# Nanobody binder to a *Roseobacter* t-SNARE homology domain protein

## The target and its site

The target is the t-SNARE coiled-coil homology domain-containing protein from *Roseobacter*; the sequence used may be one domain of it. The binder is a nanobody (VHH). Every structure and outcome on this page is computed from models and their interface scores; nothing has been measured at the bench.

Target sequence: MSKARLSNWGSWQQTRNAIAVNLGYNIESRNRQTPGSAAEQEFSDNIDDLLKSMQVHALSGLRQIDLEIANSTLLEDIAAASRDIKKETDRIKDATDRLDDLTRLVKKLSKLVGLFAGL

Starting nanobody: EVQLAESGGGLVEPGGSLRLSCAASGRIGSILIMGWGRQAPGKQRELVATITARGYTAYVDSVKGRFTISRDNAKNTVYLQMNSLKPEDTAVYYCNAFSYTPSFNLEESWGQGTQVTVSS

Computed backbone of the complex, before any changes:
Amino acid sequence: MSKARLSNWGSWQQTRNAIAVNLGYNIESRNRQTPGSAAEQEFSDNIDDLLKSMQVHALSGLRQIDLEIANSTLLEDIAAASRDIKKETDRIKDATDRLDDLTRLVKKLSKLVGLFAGL
Amino acid sequence: EVQLAESGGGLVEPGGSLRLSCAASGRIGSILIMGWGRQAPGKQRELVATITARGYTAYVDSVKGRFTISRDNAKNTVYLQMNSLKPEDTAVYYCNAFSYTPSFNLEESWGQGTQVTVSS
Repeated sequence: MSKARLSNWGSWQQTRNAIAVNLGYNIESRNRQTPGSAAEQEFSDNIDDLLKSMQVHALSGLRQIDLEIANSTLLEDIAAASRDIKKETDRIKDATDRLDDLTRLVKKLSKLVGLFAGL
Repeated sequence: EVQLAESGGGLVEPGGSLRLSCAASGRIGSILIMGWGRQAPGKQRELVATITARGYTAYVDSVKGRFTISRDNAKNTVYLQMNSLKPEDTAVYYCNAFSYTPSFNLEESWGQGTQVTVSS
């Protein structure tokens, strides 16, 4: 019981942290682009999508306290996805050309946030 | 550092309306998301409405269709229009902001709160 509760809240917090770190990566990368360039727009789109994900995720936070008795297999899948996203986020920390990796992470985060919101 | 100042709370009958305001000051250029949370007696604080700098909004289901968040970028102010108020909406309402720091950290700021009471 208590360990499962901490894992659910831990996964929610890990996902929130991953959104925050990926926001930073995209903002830094956008700031290096020529104003008006295609790359600047792609990083801006990623930032917008991450902010939408942060909004949805932040609004879901209260429900996580009430989900500790829910479907344990779904919660395990959420925890695994959260750990995978954290590993990928950490791996690309120092990558020089990160657009494709960052766009992929934005999509993964959006899906994971949707799972938290649907619980 | 971001400072948030709320106003507009009060006592209103069920079905009534109130508009809350929140003025932001300090490092306002770093703000990515502003919003409103509330804390009812005996409950944890919950976010109920958020808005991004580009105007994207999100709401919890319990307030959708009744509450509208908006912003005035020239005044660095966000508003929460609360219509069709219910006794369950009674709470202290807090302005909220997520800001980006130079260290790539998100910083969350909360105002001091304004009381909203919905009662006969």

Numbering runs sequentially along each chain, so the nanobody positions do not follow an antibody scheme.

The site lies on two helical stretches of the target. The first offers small and nonpolar residues, A20 and G24, with the acidic E28 nearby. The second mixes nonpolar L51, M54 and A58 with polar or charged D48, K52 and Q55. In the starting model, the nanobody's CDR3 mostly covers the first stretch, while CDR1 and CDR2 lie over the second.

## CDR3 and the CDR2 arginine

The first mutant carries F104W. F104, in CDR3, packs against the target's G24 and E28. Predicted affinity falls with the change. W104 still covers G24 and E28 and adds I27, so the contacts alone do not explain the loss; the larger ring system may simply fit less well here. The starting design remains the best design so far.

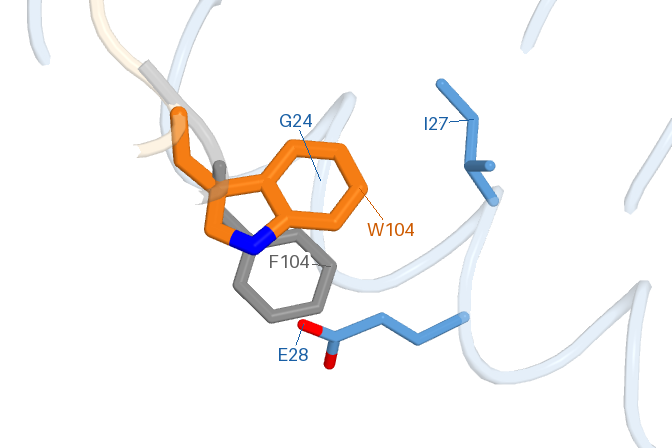
Close-up of F104W with target residues G24, I27 and E28 in blue, the old side chain in gray and the new one in orange. Each close-up shows one of several predicted models, with close polar atoms joined by dashes; some don't hold up in repeat predictions, and the text doesn't count them.

Next comes R54S in CDR2. R54 lies against the target's D48 and forms a salt bridge with it. The predicted effect is negative. S54 keeps a hydrogen bond to D48, but serine has no charge to pair with the acid, which probably accounts for the drop. R54 stays.

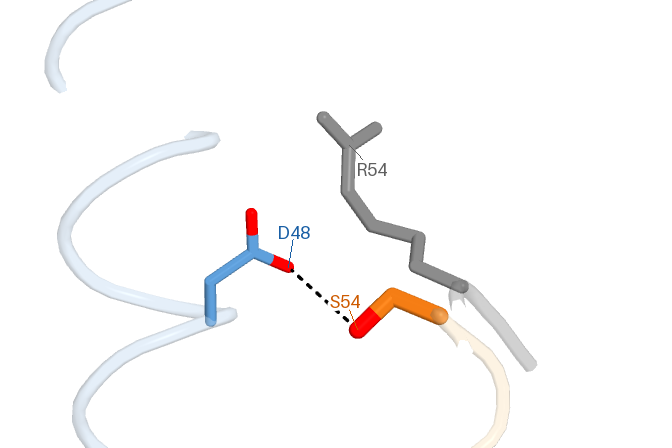
Close-up of R54S with target residue D48.

The mutation F98D puts an acid into CDR3, at a position where F98 has only a marginal contact with the target's R16. Predicted affinity falls again. D98 does form a salt bridge with R16, and the binder's T52 picks up a contact with L51. Neither seems to make up for replacing a large nonpolar ring with a small charged group. F98 is kept.

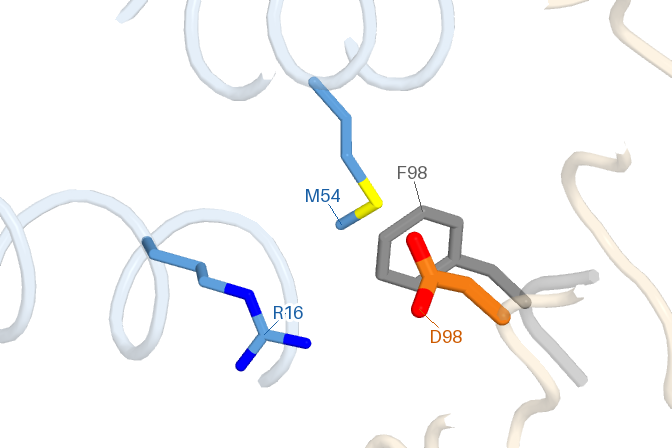
Close-up of F98D with target residues R16 and M54.

In L106V, the residue being replaced is a CDR3 leucine that touches A20 on the first helical stretch and M54 on the second. This mutant is also predicted to bind less well. V106 holds on to A20 but loses M54, while T52 gains L51. The likely reason is valine's smaller side chain, which covers less nonpolar surface. L106 remains.

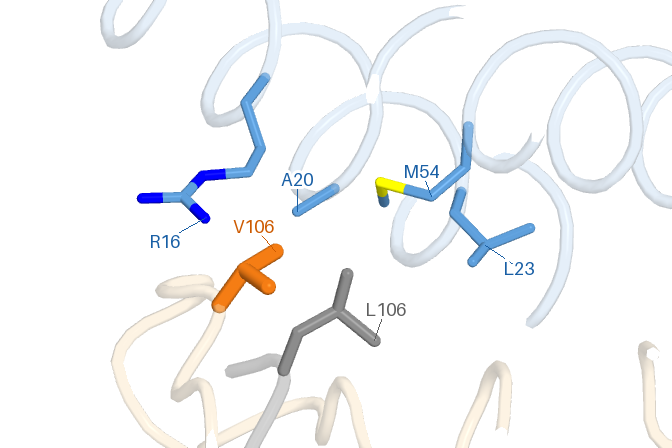
Close-up of L106V with target residues R16, A20, L23 and M54.

## CDR2 and CDR1 over the second helical stretch

Y56 in CDR2 packs against the target's D48 and K52, and its backbone hydrogen-bonds to Q55. The mutation Y56L swaps the aromatic ring for a branched nonpolar chain. Predicted affinity falls. The backbone hydrogen bond survives, but the packing on D48 and K52 is gone, which suggests that the flat ring matters here and that being nonpolar is not enough. Y56 stays.

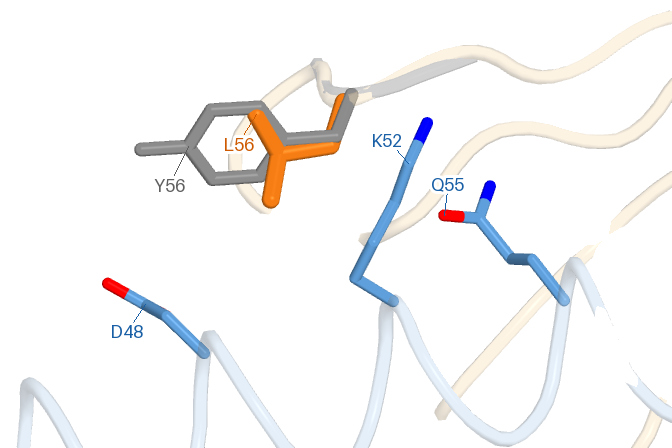
Close-up of Y56L with target residues D48, K52 and Q55.

At the same position, Y56E replaces that ring, with its D48 and K52 contacts, by an acidic chain. The predicted effect is strongly negative, and the model no longer places the nanobody on the site with confidence, so there are no new contacts to read. A charged, flexible chain probably cannot stand in for the ring's packing. The best design so far keeps Y56.

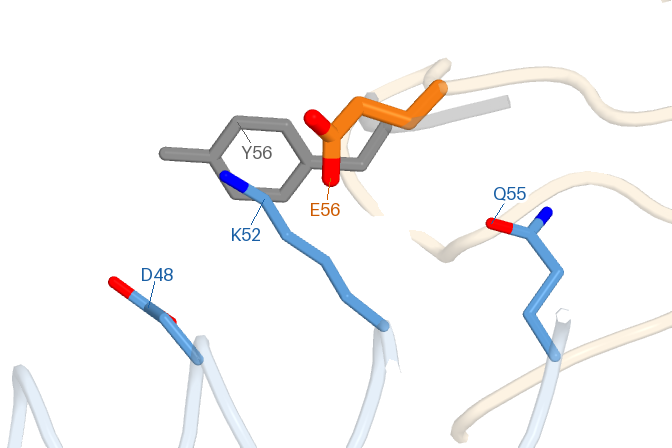
Close-up of Y56E with target residues D48, K52 and Q55.

L32A moves to CDR1, where L32 packs against the target's L51. The mutant's predicted affinity falls. A32 still reaches L51, and the binder's Y100 shifts its contact from G24 to L23. Alanine's small side chain probably offers L51 too little nonpolar surface. L32 is retained.

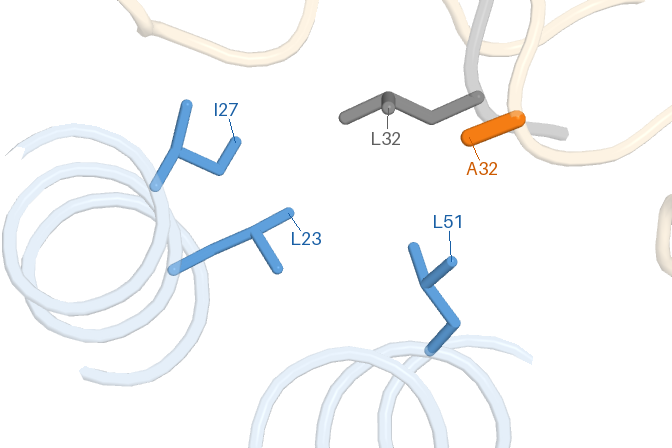
Close-up of L32A with target residues L23, I27 and L51.

T50, in CDR2, hydrogen-bonds to the target's Q55. In the mutant T50R, a long, positively charged side chain takes its place. Predicted affinity drops sharply, and the modelled complex loses its confident placement. The probable cause is size and charge together, since M54, A58 and L59 nearby are nonpolar. T50 stays.

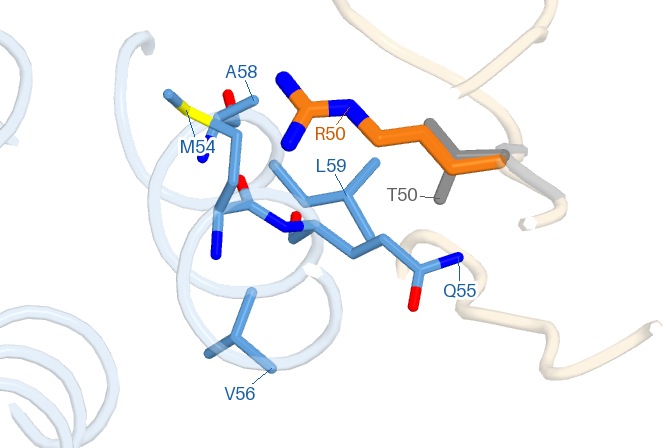
Close-up of T50R, with the variant laid onto the earlier design's pose, and target residues M54, Q55, V56, A58 and L59.

Y56K returns to position 56, where the tyrosine still packs on D48 and K52 and its backbone still bonds to Q55. Here too the predicted effect is strongly negative, with no reliable pose from which to read contacts. Lysine carries the opposite charge to glutamate yet fares as badly, so the shared problem is more likely the lost ring than the sign of the charge. Y56 is kept.

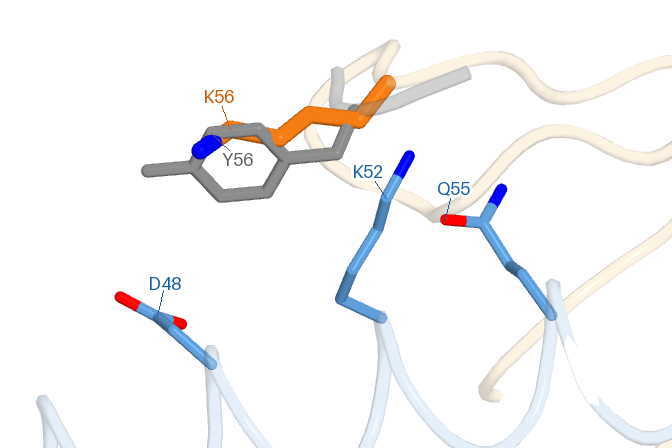
Close-up of Y56K with target residues D48, K52 and Q55.

## CDR3 and CDR2 across both stretches

L106Y changes the CDR3 leucine that touches A20 and M54. Predicted affinity hardly moves. Y106 gives up M54, keeps A20 and gains R16, so one contact may roughly pay for the other. Without a clear gain, the mutation is not adopted, and L106 stays.

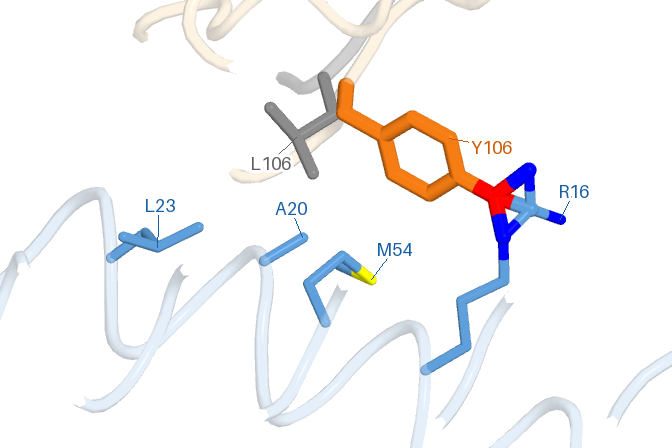
Close-up of L106Y with target residues R16, A20, L23 and M54.

The mutation Y56F keeps an aromatic ring at position 56 and removes the hydroxyl. Y56 packs on D48 and K52, with its backbone bonded to Q55. Predicted affinity rises. F56 makes the same listed contacts, so they do not explain the gain; one possibility is that the hydroxyl, which has no listed hydrogen bond, was costly to bury. F56 is carried forward in the new best design so far.

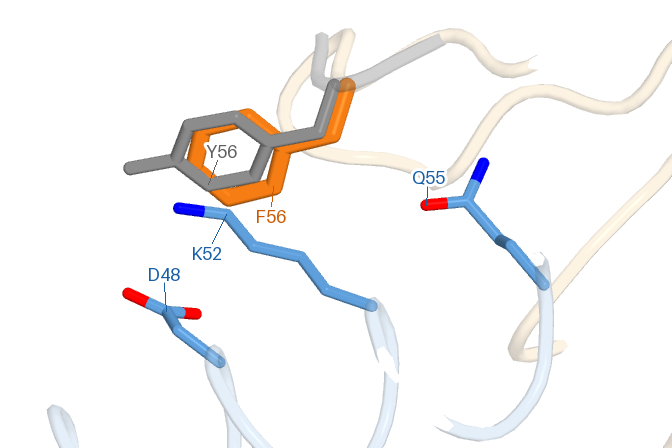
Close-up of Y56F with target residues D48, K52 and Q55.

F104W now gets a second test, this time alongside F56. In this model F104 packs against V21, G24, Y25 and E28. The predicted effect is negative, as it was on the starting design. W104 touches G24 and I27, while Y100 loses its contact with G24 and the backbone of L106 loses its hydrogen bond to R16. The bulkier tryptophan probably disturbs the fit of CDR3. F104 stays.

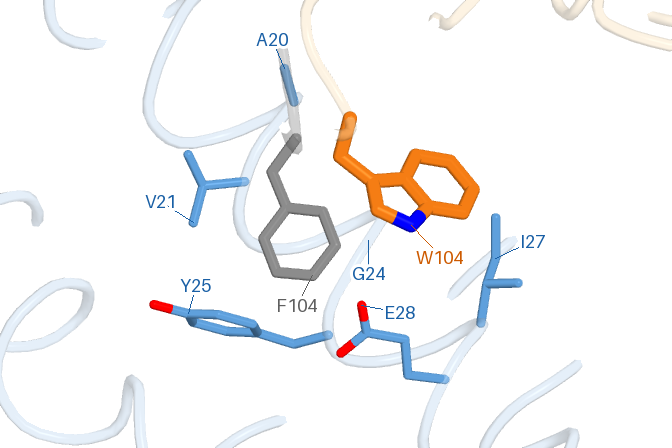
Close-up of F104W with target residues A20, V21, G24, Y25, I27 and E28.

L106F is built on the same background. L106 packs on A20 and M54, and its backbone hydrogen-bonds to R16. Predicted affinity rises. F106 packs on A20 and L23, though the listed bond to R16 and the contact with M54 disappear, as does F98's contact with A58. A larger, wholly nonpolar ring probably suits this surface well enough to outweigh those losses. The best design so far now holds F56 and F106.

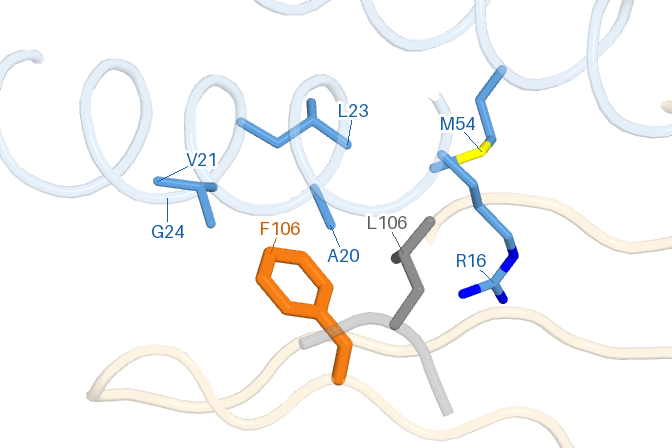
Close-up of L106F with target residues R16, A20, V21, L23, G24 and M54.

F56Y puts the tyrosine back at position 56, where F56 packs on D48 and K52 and its backbone bonds to Q55. There is little change in predicted affinity. Y56 keeps K52 and the backbone bond but loses the packing on D48. Either aromatic residue seems to serve once F106 is present, so the advantage of phenylalanine is less certain than it first looked. F56 stays in the design.

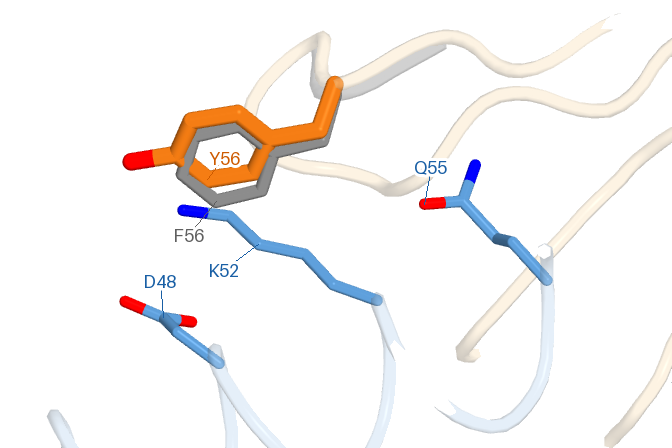
Close-up of F56Y with target residues D48, K52 and Q55.

## The CDR2 edge and CDR1

T57, near the end of CDR2, has a faint contact with the target's Q55. The mutation T57L offers a larger, nonpolar side chain. Predicted affinity is essentially unchanged. L57 makes the same slight contact, so this side chain probably has little part in the interface. T57 is left in place.

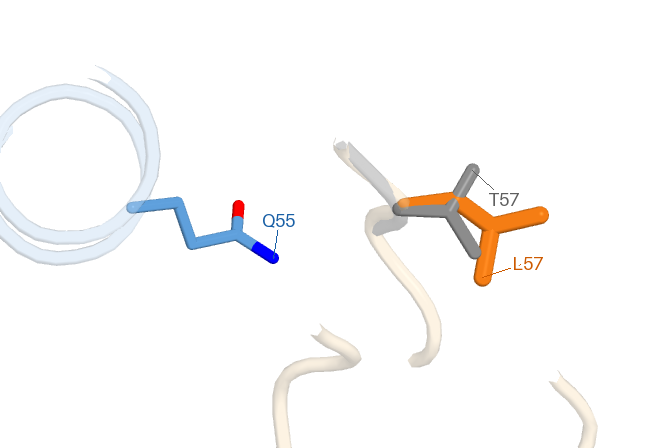
Close-up of T57L with target residue Q55.

I51T makes the opposite kind of swap, from nonpolar to polar, at another CDR2 position that only grazes Q55. The prediction again stays about level. T51 touches Q55 as lightly as I51 did, which fits a position with little direct role in binding. I51 remains.

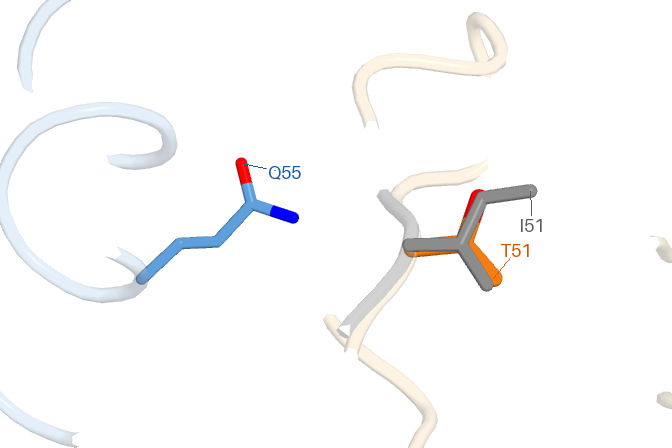
Close-up of I51T with target residue Q55.

L32V trims the CDR1 leucine that packs against L51. Predicted affinity rises. V32 keeps L51; nearby, L47 gains L59, and T50 gains packing on both Q55 and L59, while I33 loses L51. Valine may be small enough to let its neighbours settle closer, yet still offer more nonpolar surface than alanine. V32 joins F56 and F106 in the best design so far.

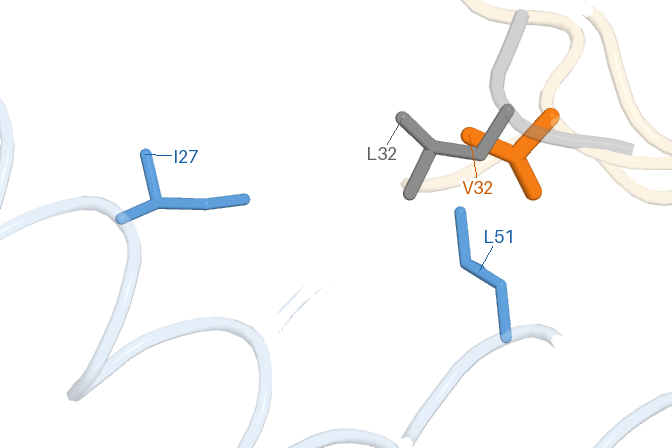
Close-up of L32V with target residues I27 and L51.

I33T concerns the next CDR1 residue, where I33 packs on M54 and Q55. The predicted effect is strongly negative, and the model loses a dependable pose, leaving no contacts to compare. Threonine is smaller and more polar, so it probably makes a poor partner for M54. I33 is kept.

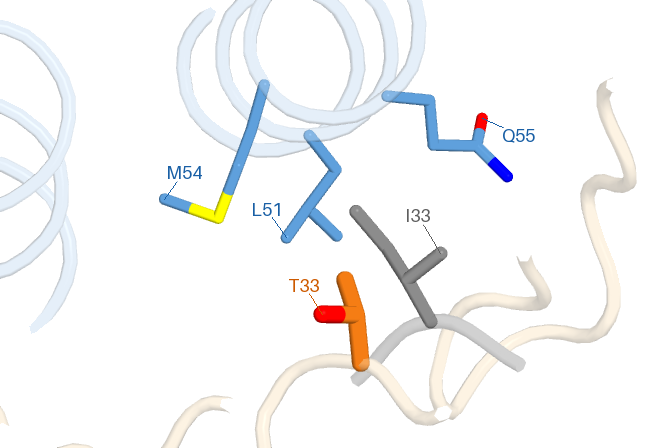
Close-up of I33T with target residues L51, M54 and Q55.

The best design overall is therefore the starting nanobody with L32V, Y56F and L106F. Its predicted affinity is far above that of the start, and its modelled interface is confident.

Final nanobody: EVQLAESGGGLVEPGGSLRLSCAASGRIGSIVIMGWGRQAPGKQRELVATITARGFTAYVDSVKGRFTISRDNAKNTVYLQMNSLKPEDTAVYYCNAFSYTPSFNFEESWGQGTQVTVSS

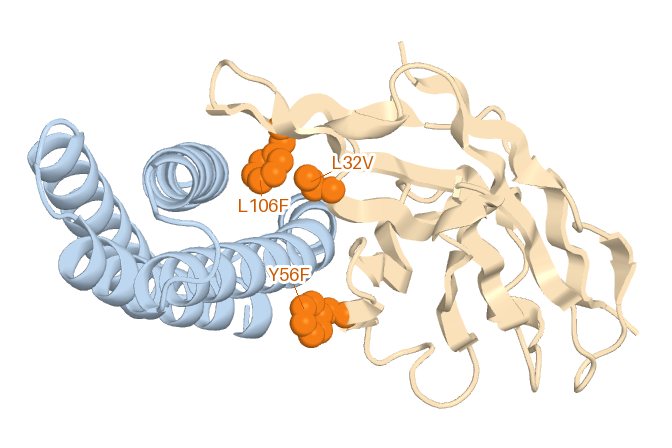
The whole final complex, with the target in pale blue, the binder in pale orange and the side chains that differ from the start as orange spheres.

## What this target wants from a binder

The predictions favor a mostly nonpolar binder surface with a few well-placed polar contacts. In CDR3, position 106 favors a large nonpolar ring over A20, L23 and M54; valine is too small, and tyrosine offers no clear gain over leucine. Position 104 favors phenylalanine, since tryptophan does worse in both backgrounds. Position 98 is better left as phenylalanine than turned into an acid, even with R16 in reach.

In CDR2, position 56 needs an aromatic ring beside D48 and K52. Phenylalanine and tyrosine are close, while leucine is worse and either charge is much worse. Position 54 favors arginine, whose charge pairs with D48. Position 50 suits a compact threonine that can bond to Q55, and a long charged chain there is best avoided. Positions 51 and 57 tolerate the swaps tried, so they are weak places to look for gains.

In CDR1, position 32 favors a mid-sized nonpolar residue against L51, with valine ahead of leucine and alanine behind both. Position 33 favors isoleucine over threonine, next to M54.